# Shaping an antibody interface on a P-II protein

The target is nitrogen regulatory protein P-II 1/P-II 2 from Streptacidiphilus, one of a family of small signalling proteins that regulate nitrogen metabolism.

Target sequence: MKLITAVLPASGFERVHEALRTLGIPGVTVTTVFARGVGPAHDEVYRGTRRRVELQPAVRLDLVTPDADAPDIVHVIAVAGVRGSIWVTPVERVVRIRTREWGETAL

The binder is an antibody Fv, numbered sequentially along each chain.

Starting design: VH: DVKLVESGGGLVKLGGSLKLSCAASGFTLSEFVMSWVRQTPEKRLELVAVILRSSSIKYYPDTVKGRFTISRDNAQNTLYLQMSSLKSEDTALYYCARTDSYETLGFDYWGQGTTLTVSS VL: DVVMTQTPLSLPVSLGDQASISCRSSQSLLNSNGDNNLHWYLQKPGQSPKLLIYKASNRFSGVPDRFSGSGSGTDFTLKISRVEAEDLGVYFCSQSIFVHYTFGGGTKLEIK

The predicted pose of the binder on its target:
């Protein structure tokens, strides 16, 4: 099993989410984050002081998939996304709490 | 050499069923995303179904969703399309096609096709 | 769905002419890796489609260098520098931005 994680600017999230929905991927977790490098840095005035703002609001997306499908799902996210980063982490075990199913049947 | 050979086409009545086969050689079918693409009598190309490498994820456009099922037998290196509730608009030449999702991202190899004719 | 529009629908040429075929998409085909998810296929008479150009500008294996692809985003062009008899047939563009792959309506390259 693989955990696929993507950090996207908010403007790219809807297109990625629709692409994953079209594939019928049910287990997508979405988290609001701040990230450096998802948008251009800019200056803001805060309490009369100019400062460099590098952390931008972003969306983190997580899903678990069989090993064989991970490259295809990474491809789908990369194709649908405008900007962002994707990484893949091995998952030792997956269990569905309600049914206690293990592995791919737990998804 | 990569080769795809479709079979199982024919004449079927409205509402009927038919199963198409695609025999693959020169590559391992389970290592690739596979698709069925049809060519209508008007010569338009339309996606019919996609199956990802584990066979757990499948995609169908709305025109065929619920009527068609893509599957494969990795031991026989064969792709299938089970069709049911056939309509006149399903009349077409059906191709199986391979995608290399690492390099080309397109359909890098196609079979010669098998013809389905749906008659009233 | 991503709509692919090809022009012209028919392109009569003489052998040795330069030919140019246009493909426009309803959405940008540029992905986060900088690749354009636009592909060109040639279907010769009585044959299945064959991949010609992938990712807008890359020739597939065995494709002569008289074929070239260009464009980015929504506007793409296929050029043939010197048309040969074996180049005759129908050219299709296609997008792969989502699993719902869509095709242009085709351009028939034929002798005047």
């Amino acid at each position: 099993m693989k955990l696929i994680t993507a950090v996207l600017p908010a403007s790219g999230f809807e297109r990625v989410h629709e692409a994953l929905r079209t594939l019928g991927i049910p287990g997508v977790t979405v988290t609001t984050v701040f990230a450096r490098g998802v948008g251009p840095a800019h200056d803001e005035v805060y309490r009369g002081t100019r400062r460099r703002v590098e952390l931008q609001p972003a969306v983190r997306l997580d899903l678990v998939t069989p090993d064989a499908d991970a490259p295809d799902i990474v491809h789908v996210i990369a194709v649908a996304g405008v900007r962002g980063s994707i990484w893949v982490t091995p998952v030792e075990r997956v269990v569905r709490i309600r049914t206690r199913e293990w592995g791919e049947t737990a998804l | 050499d990569v080769k795809l050979v479709e079979s199982g086409g024919g004449l079927v009545k409205l509402g009927g069923s038919l199963k198409l086969s695609c025999a693959a050689s020169g590559f391992t079918l389970s290592e690739f995303v596979m698709s069925w693409v049809r060519q209508t009598p008007e010569k338009r190309l339309e996606l019919v179904a996609v199956i990802l490498r584990s066979s757990s994820i499948k995609y169908y456009p709305d025109t065929v969703k619920g009527r068609f099922t893509i599957s494969r037998d990795n031991a026989q290196n064969t792709l299938y399309l089970q069709m049911s509730s056939l309509k006149s608009e399903d009349t077409a030449l059906y191709y199986c096609a391979r995608t290399d999702s690492y390099e080309t991202l397109g359909f890098d190899y196609w079979g010669q096709g098998t013809t389905l004719t749906v008659s009233s | 769905d991503v709509v692919m529009t090809q022009t012209p629908l028919s392109l009569p040429v003489s052998l040795g002419d330069q030919a140019s075929i246009s493909c426009r998409s309803s959405q940008s085909l540029l992905n986060s890796n900088g690749d354009n998810n636009l592909h060109w296929y040639l279907q010769k008479p009585g044959q299945s489609p064959k991949l010609l150009i992938y990712k807008a500008s890359n020739r597939f294996s065995g494709v002569p260098d008289r074929f070239s692809g260009s464009g980015s985003g929504t506007d793409f062009t296929l050029k043939i520098s010197r048309v040969e008899a074996e180049d005759l047939g129908v050219y299709f563009c296609s997008q792969s931005i989502f699993v719902h792959y869509t095709f242009g309506g085709g351009t028939k390259l034929e002798i005047k």

The site spans two helical stretches of the target. One carries R15, A19, T22 and L23. The other runs from the acidic D69 and D72 through H75 to the hydrophobic V76, A78 and V79, then gives way to a loop at G81 and V82. Initially, the heavy chain covers the acidic end, while the light chain gathers around V79.

Every structure and binding outcome here is a computed prediction, and none comes from an assay. Each design adds swaps to the template, the best design so far, and is compared with it. Antibody residues are labelled heavy or light, and all others belong to the target.

## The two ends of the D69 to V79 helix

Design 1, heavy S56G/K58P with light N37L, is a poorer predicted binder. In the template, heavy S56 hydrogen bonds to D69, heavy K58 grazes L23 and light N37 rests against V79. The variant cannot be placed reliably, so its contacts are unknown. Glycine removes a bonding hydroxyl and proline restricts the backbone, and either might contribute.

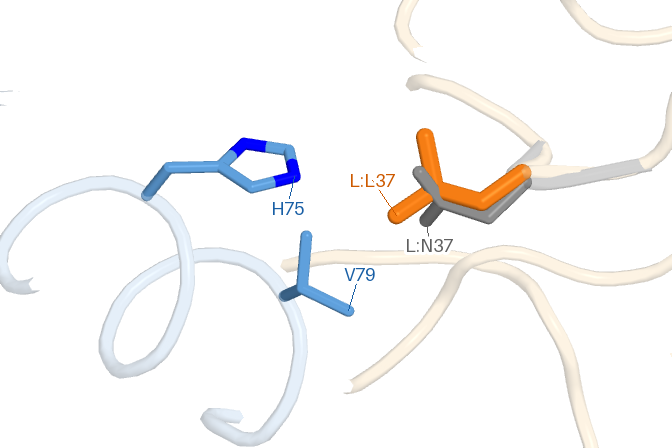
Light N37L, overlaid on the template's pose near H75 and V79, with the old side chain gray, the new one orange and target residues blue. These views use one predicted model apiece and draw its polar contacts as dashes; the discussion ignores those that don't recur across predictions.

Design 2 combines heavy S54K/S101T with light N33Y, and computed binding goes up. Light Y33 lies against A78, where asparagine had no steady contact. Heavy T101 trades serine's hydrogen bond to D72 for packing on H75, while heavy K54 gives up the bonds to D69 and only brushes A68 and D72. The new packing may outweigh the losses, which include heavy L105 on H75 and light F98 on A80. All three swaps enter the template.

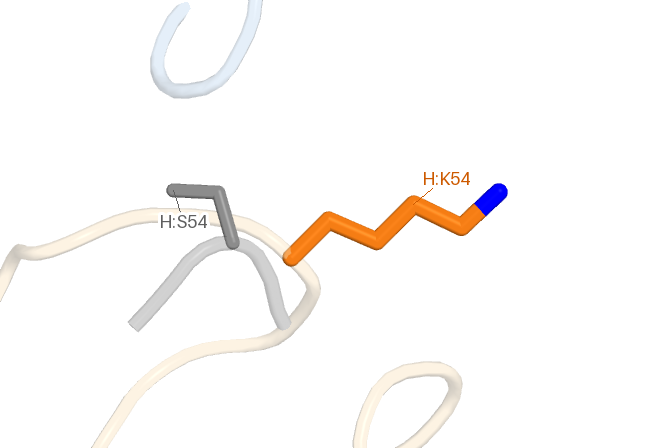
Heavy S54K, with the old binder overlaid on the new pose and no target residue near enough to draw.

In design 3, heavy I57R and light N31Q are predicted to diminish binding sharply. Heavy I57 sits among L23, I25, D69 and I73, and light N31 touches V79. No dependable pose emerges for the variant, but a long, charged arginine plausibly fits badly in that mostly hydrophobic patch.

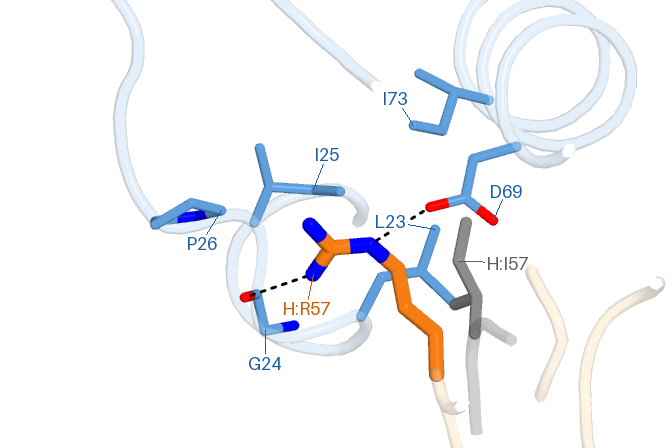
Heavy I57R among target L23, I25, D69 and I73.

The calculation strongly disfavors design 4, heavy L52Q/I57L with light V99L. These swaps alter heavy L52 against D72 and two β-branched residues against L23, heavy I57 and light V99. Side-chain shape may matter here, though without a trustworthy model of the complex the cause stays open.

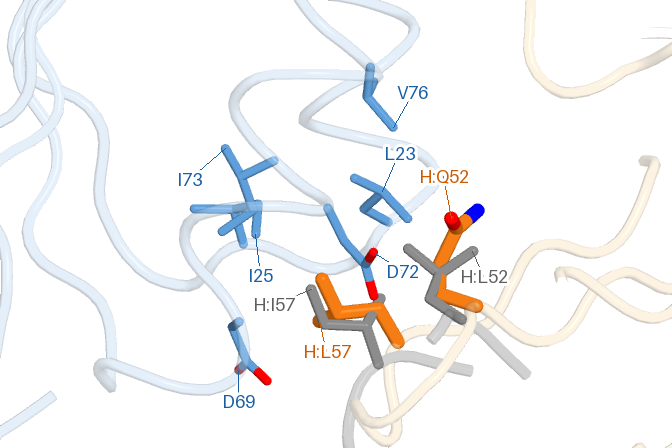
Heavy L52Q/I57L beside target L23, I25, D69, D72 and I73.

With heavy R53G and light S32V/Y33K, design 5 is a far poorer predicted binder. Its placement is uncertain, but the chemistry removed is clear. Glycine cannot keep the salt bridge from heavy R53 to D72, valine lacks the hydroxyl that light S32 offers the A78 backbone, and lysine replaces the light Y33 ring that covers A78.

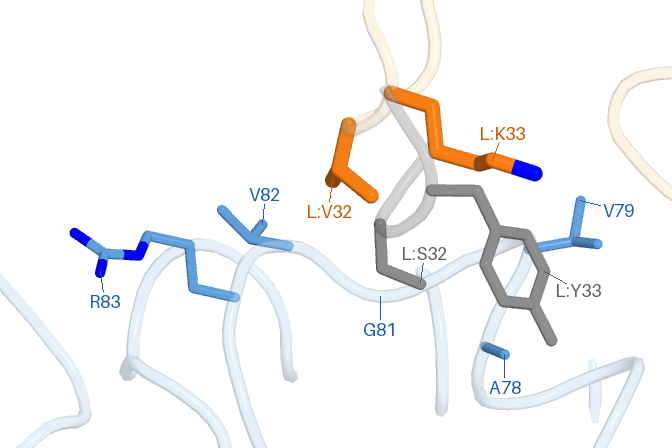
Light S32V/Y33K near target A78, V79, G81 and V82.

## Around H75 and the light-chain contacts

Design 6 brings heavy V33W/K54S and light N31S, and the predicted effect is positive. Heavy V33 made no steady contact, whereas tryptophan reaches D72, H75 and V76 and hydrogen bonds to D72. An indole suits this mixed surface, offering both a broad ring and an NH donor. Heavy S54 regains a hydrogen bond to D69, and light S31 stays on V79. Heavy L105 also returns to H75, and light Y33 adds V79. The swaps share the credit, and all are carried forward.

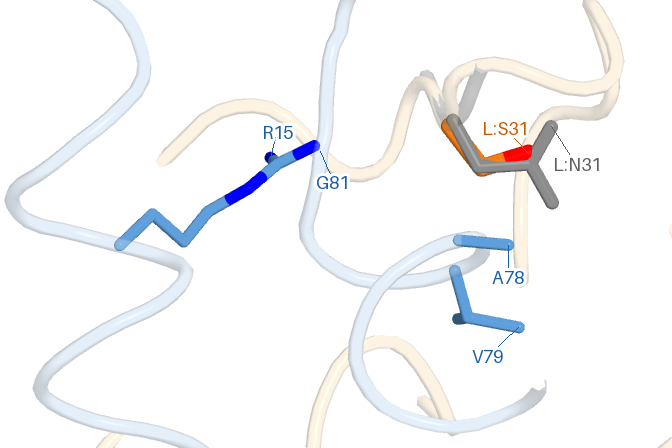
Light N31S with target R15, A78, V79 and G81.

Light S28I/V99T, design 7, leaves computed binding about level. Light residue 28 bonds to R15 through its backbone, which isoleucine does just as serine did. Light T99, similar in shape to valine, still meets L23. The template stays as it is.

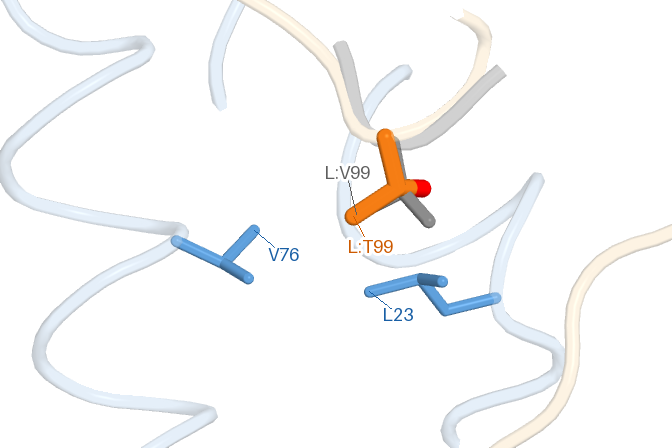
Light V99T beside target L23 and V76.

Computed binding goes down in design 8, heavy I57Y with light S32A/S96M. Heavy Y57 gains a hydrogen bond to T65 but leaves L23. Light A32 keeps its backbone bonds to A78 and G81 while losing the hydroxyl bond to A78. Light M96 only skims V79, as serine did, and light I97 loses its contact there. Any of these losses could be responsible.

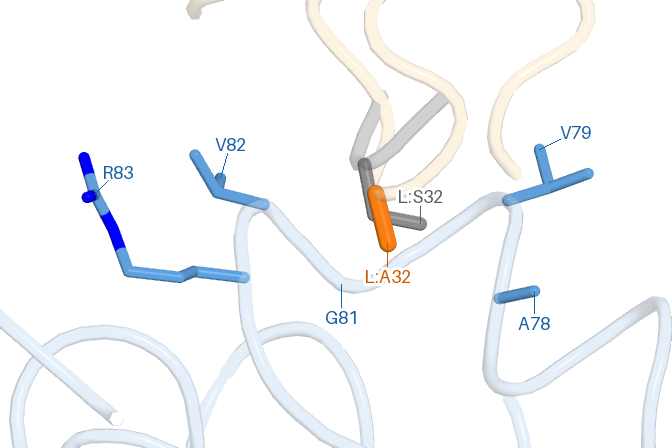
Light S32A next to target A78, G81 and V82.

Design 9, light L29Y/S31A/F98M, has a large negative predicted effect. Light A31 lets go of V79, and light M98 keeps A19 but exchanges R15 for V79 and A80. Light residue 29 has no steady contact in either form. The antibody shifts, losing backbone bonds from light S28 and light L30 to R15, and from light S32 to A78. This suggests that side chains help position the loop for its backbone bonds.

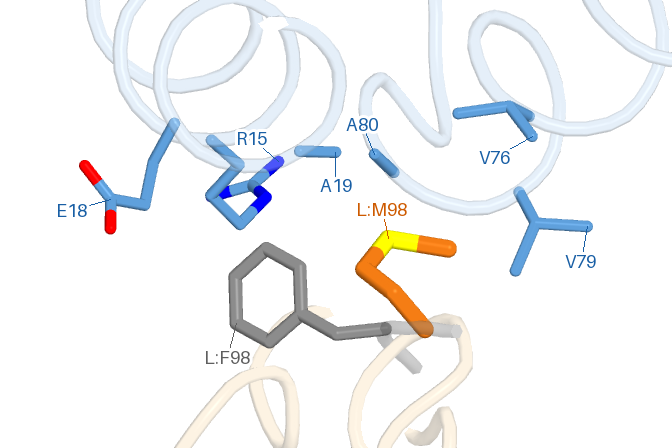
Light F98M amid target R15, A19, V79 and A80.

## The heavy-chain loop at D69 and D72

Design 10 pairs heavy L52F with light L29D and is disfavored by the calculation. Phenylalanine keeps leucine's contact with D72 and adds L23 and V76. Light residue 29 remains off the target, but light Y33 loses V79. The contacts do not readily explain the decline, although a charge replacing light L29 might unsettle its loop.

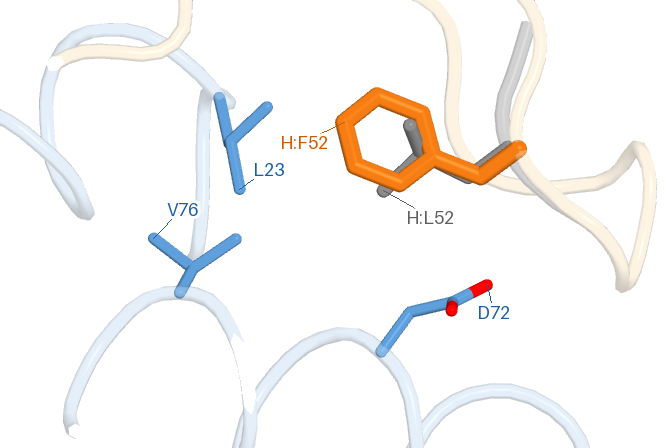
Heavy L52F facing target L23, D72 and V76.

Heavy S56R and light N37Q, in design 11, are predicted to boost binding. Where serine offered D69 a hydrogen bond, heavy R56 forms a salt bridge and also lies against P66, a sensible match for the acidic end of the helix. The longer light Q37 turns a glancing contact with V79 into real packing. Although heavy L105 slips off H75, both swaps join the template.

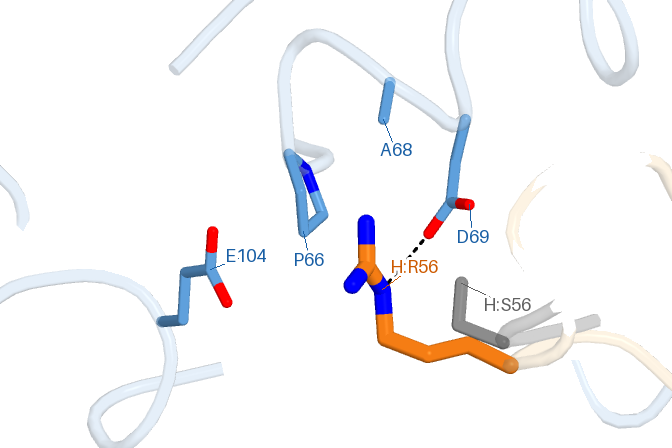
Heavy R56 replacing serine near target P66, A68, D69 and E104.

Design 12, heavy L52N/I57L, makes little difference to predicted binding. Heavy N52 replaces packing on D72 with hydrogen bonds to D69 and D72. Heavy L57 leaves D69 but holds L23, I25 and I73. Elsewhere, heavy R56 gains a salt bridge to E104, and heavy W33 trades H75 for L23. Gains and losses may cancel, and the template is unchanged. Heavy I57L, also present in design 4, is evidently tolerable in this setting.

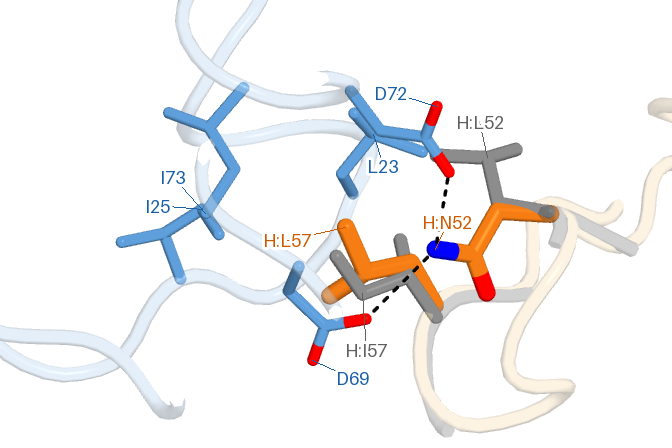
Heavy L52N/I57L with target L23, I25, D69, D72 and I73.

Heavy L52V/Y59H with light S32Y makes design 13 a poorer predicted binder. The two heavy positions keep their respective partners, D72 and T22. Light Y32 retains the backbone bonds and extends to R83 and G84, hydrogen bonding to the latter, but serine's side-chain bond to A78 is gone. As in design 8, that small bond may be worth more than added packing.

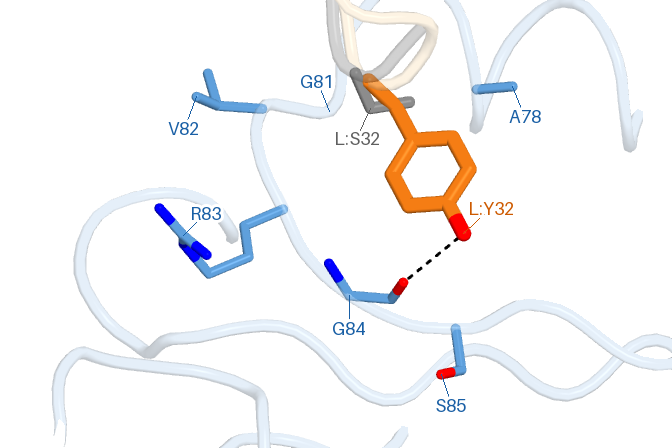
Light S32Y along target A78, G81, V82, R83 and G84.

For design 14, heavy S54F/T101N with light V99I, the predicted effect is negative. Heavy F54 still touches A68 but cannot hydrogen bond to D69, and heavy R56 loses its salt bridge there too. Heavy N101 stays on H75 and adds a backbone bond, while light I99 stays on L23. Depriving D69 of two polar partners seems the likeliest cost.

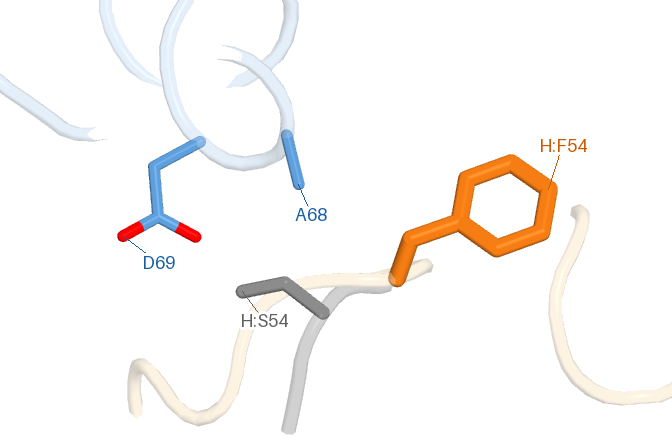
Heavy S54F beside target A68 and D69.

Computed binding falls steeply in design 15, heavy R53G/R56G/I57V. Both salt bridges disappear: heavy G53 keeps only a backbone bond to D72, and heavy G56 has no steady contact. Heavy V57 reaches L23 but no longer I25, D69 or I73, and heavy S54 loses its bond to D69. New backbone-involving bonds from heavy S54 and heavy S55 apparently cannot compensate.

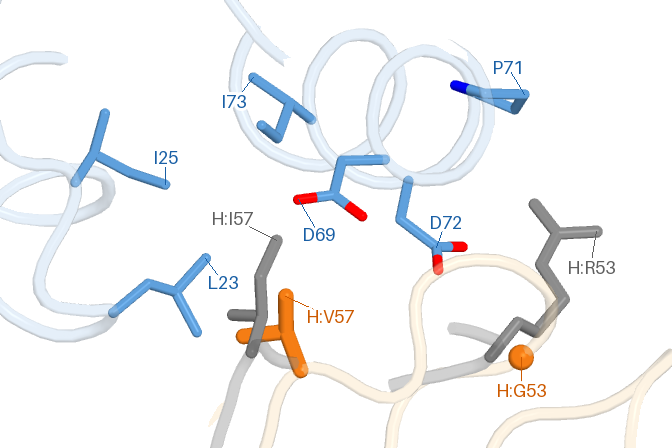
Heavy R53G/I57V near target L23, I25, D69, D72 and I73.

## Beside H75 and L23

Design 16, heavy L105D with light V99T, is favored by the calculation. Heavy L105 had no steady contact in the template, whereas aspartate hydrogen bonds to H75, a natural partner for a carboxylate. Light T99 keeps valine's contact with L23. Since light V99T was part of the neutral design 7, the aspartate is the likelier contributor, though it is never tested alone. Both swaps are kept.

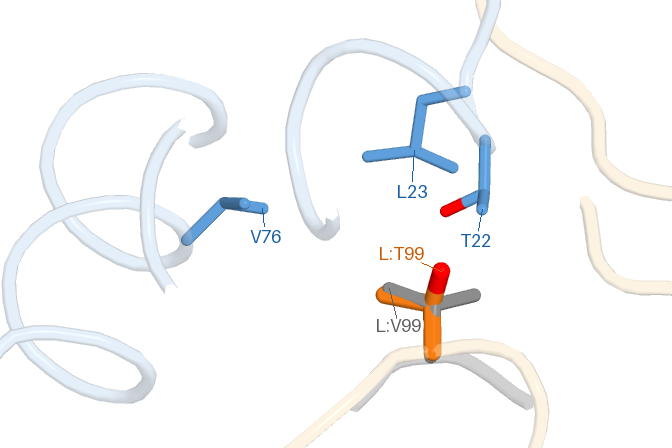
Light V99T with target T22, L23 and V76.

## The whole interface

Design 16 is the best overall and a far better predicted binder than the start, with a confidently modelled interface. It carries heavy V33W/S56R/S101T/L105D and light N31S/N33Y/N37Q/V99T.

Final design: VH: DVKLVESGGGLVKLGGSLKLSCAASGFTLSEFWMSWVRQTPEKRLELVAVILRSSRIKYYPDTVKGRFTISRDNAQNTLYLQMSSLKSEDTALYYCARTDTYETDGFDYWGQGTTLTVSS VL: DVVMTQTPLSLPVSLGDQASISCRSSQSLLSSYGDNQLHWYLQKPGQSPKLLIYKASNRFSGVPDRFSGSGSGTDFTLKISRVEAEDLGVYFCSQSIFTHYTFGGGTKLEIK

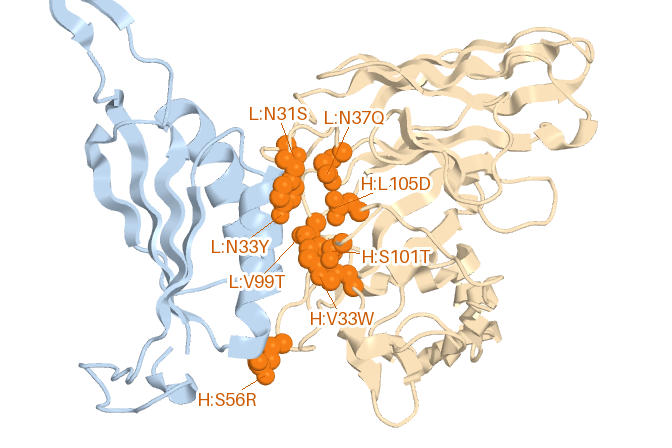
The final complex, with the target pale blue, the antibody pale orange and side chains that differ from the start as orange spheres.

Because swaps always come in groups, preferences at single positions are inferences. At the acidic end of the site, the predictions favor positive charges and hydrogen bond donors: heavy R53 for D72, and heavy R56 and heavy S54 for D69. Mid-helix, they favor heavy W33 spanning D72, H75 and V76, with heavy T101 and heavy D105 engaging H75. The L23 and I73 patch suits an aliphatic side chain the size of isoleucine or leucine at heavy 57, while valine or threonine serves at light 99.

Around A78 and V79, the calculation favors packing from light S31, light Y33 and light Q37, with light S32 bonding to the target backbone and the aromatic light F98 against R15 and A19. It disfavors designs that put glycine at heavy 53 or 56, place arginine or tyrosine at heavy 57, or replace light S32 or light L29. Extra contact alone is a poor guide: larger side chains appear to help predicted binding when the existing salt bridges and backbone bonds survive.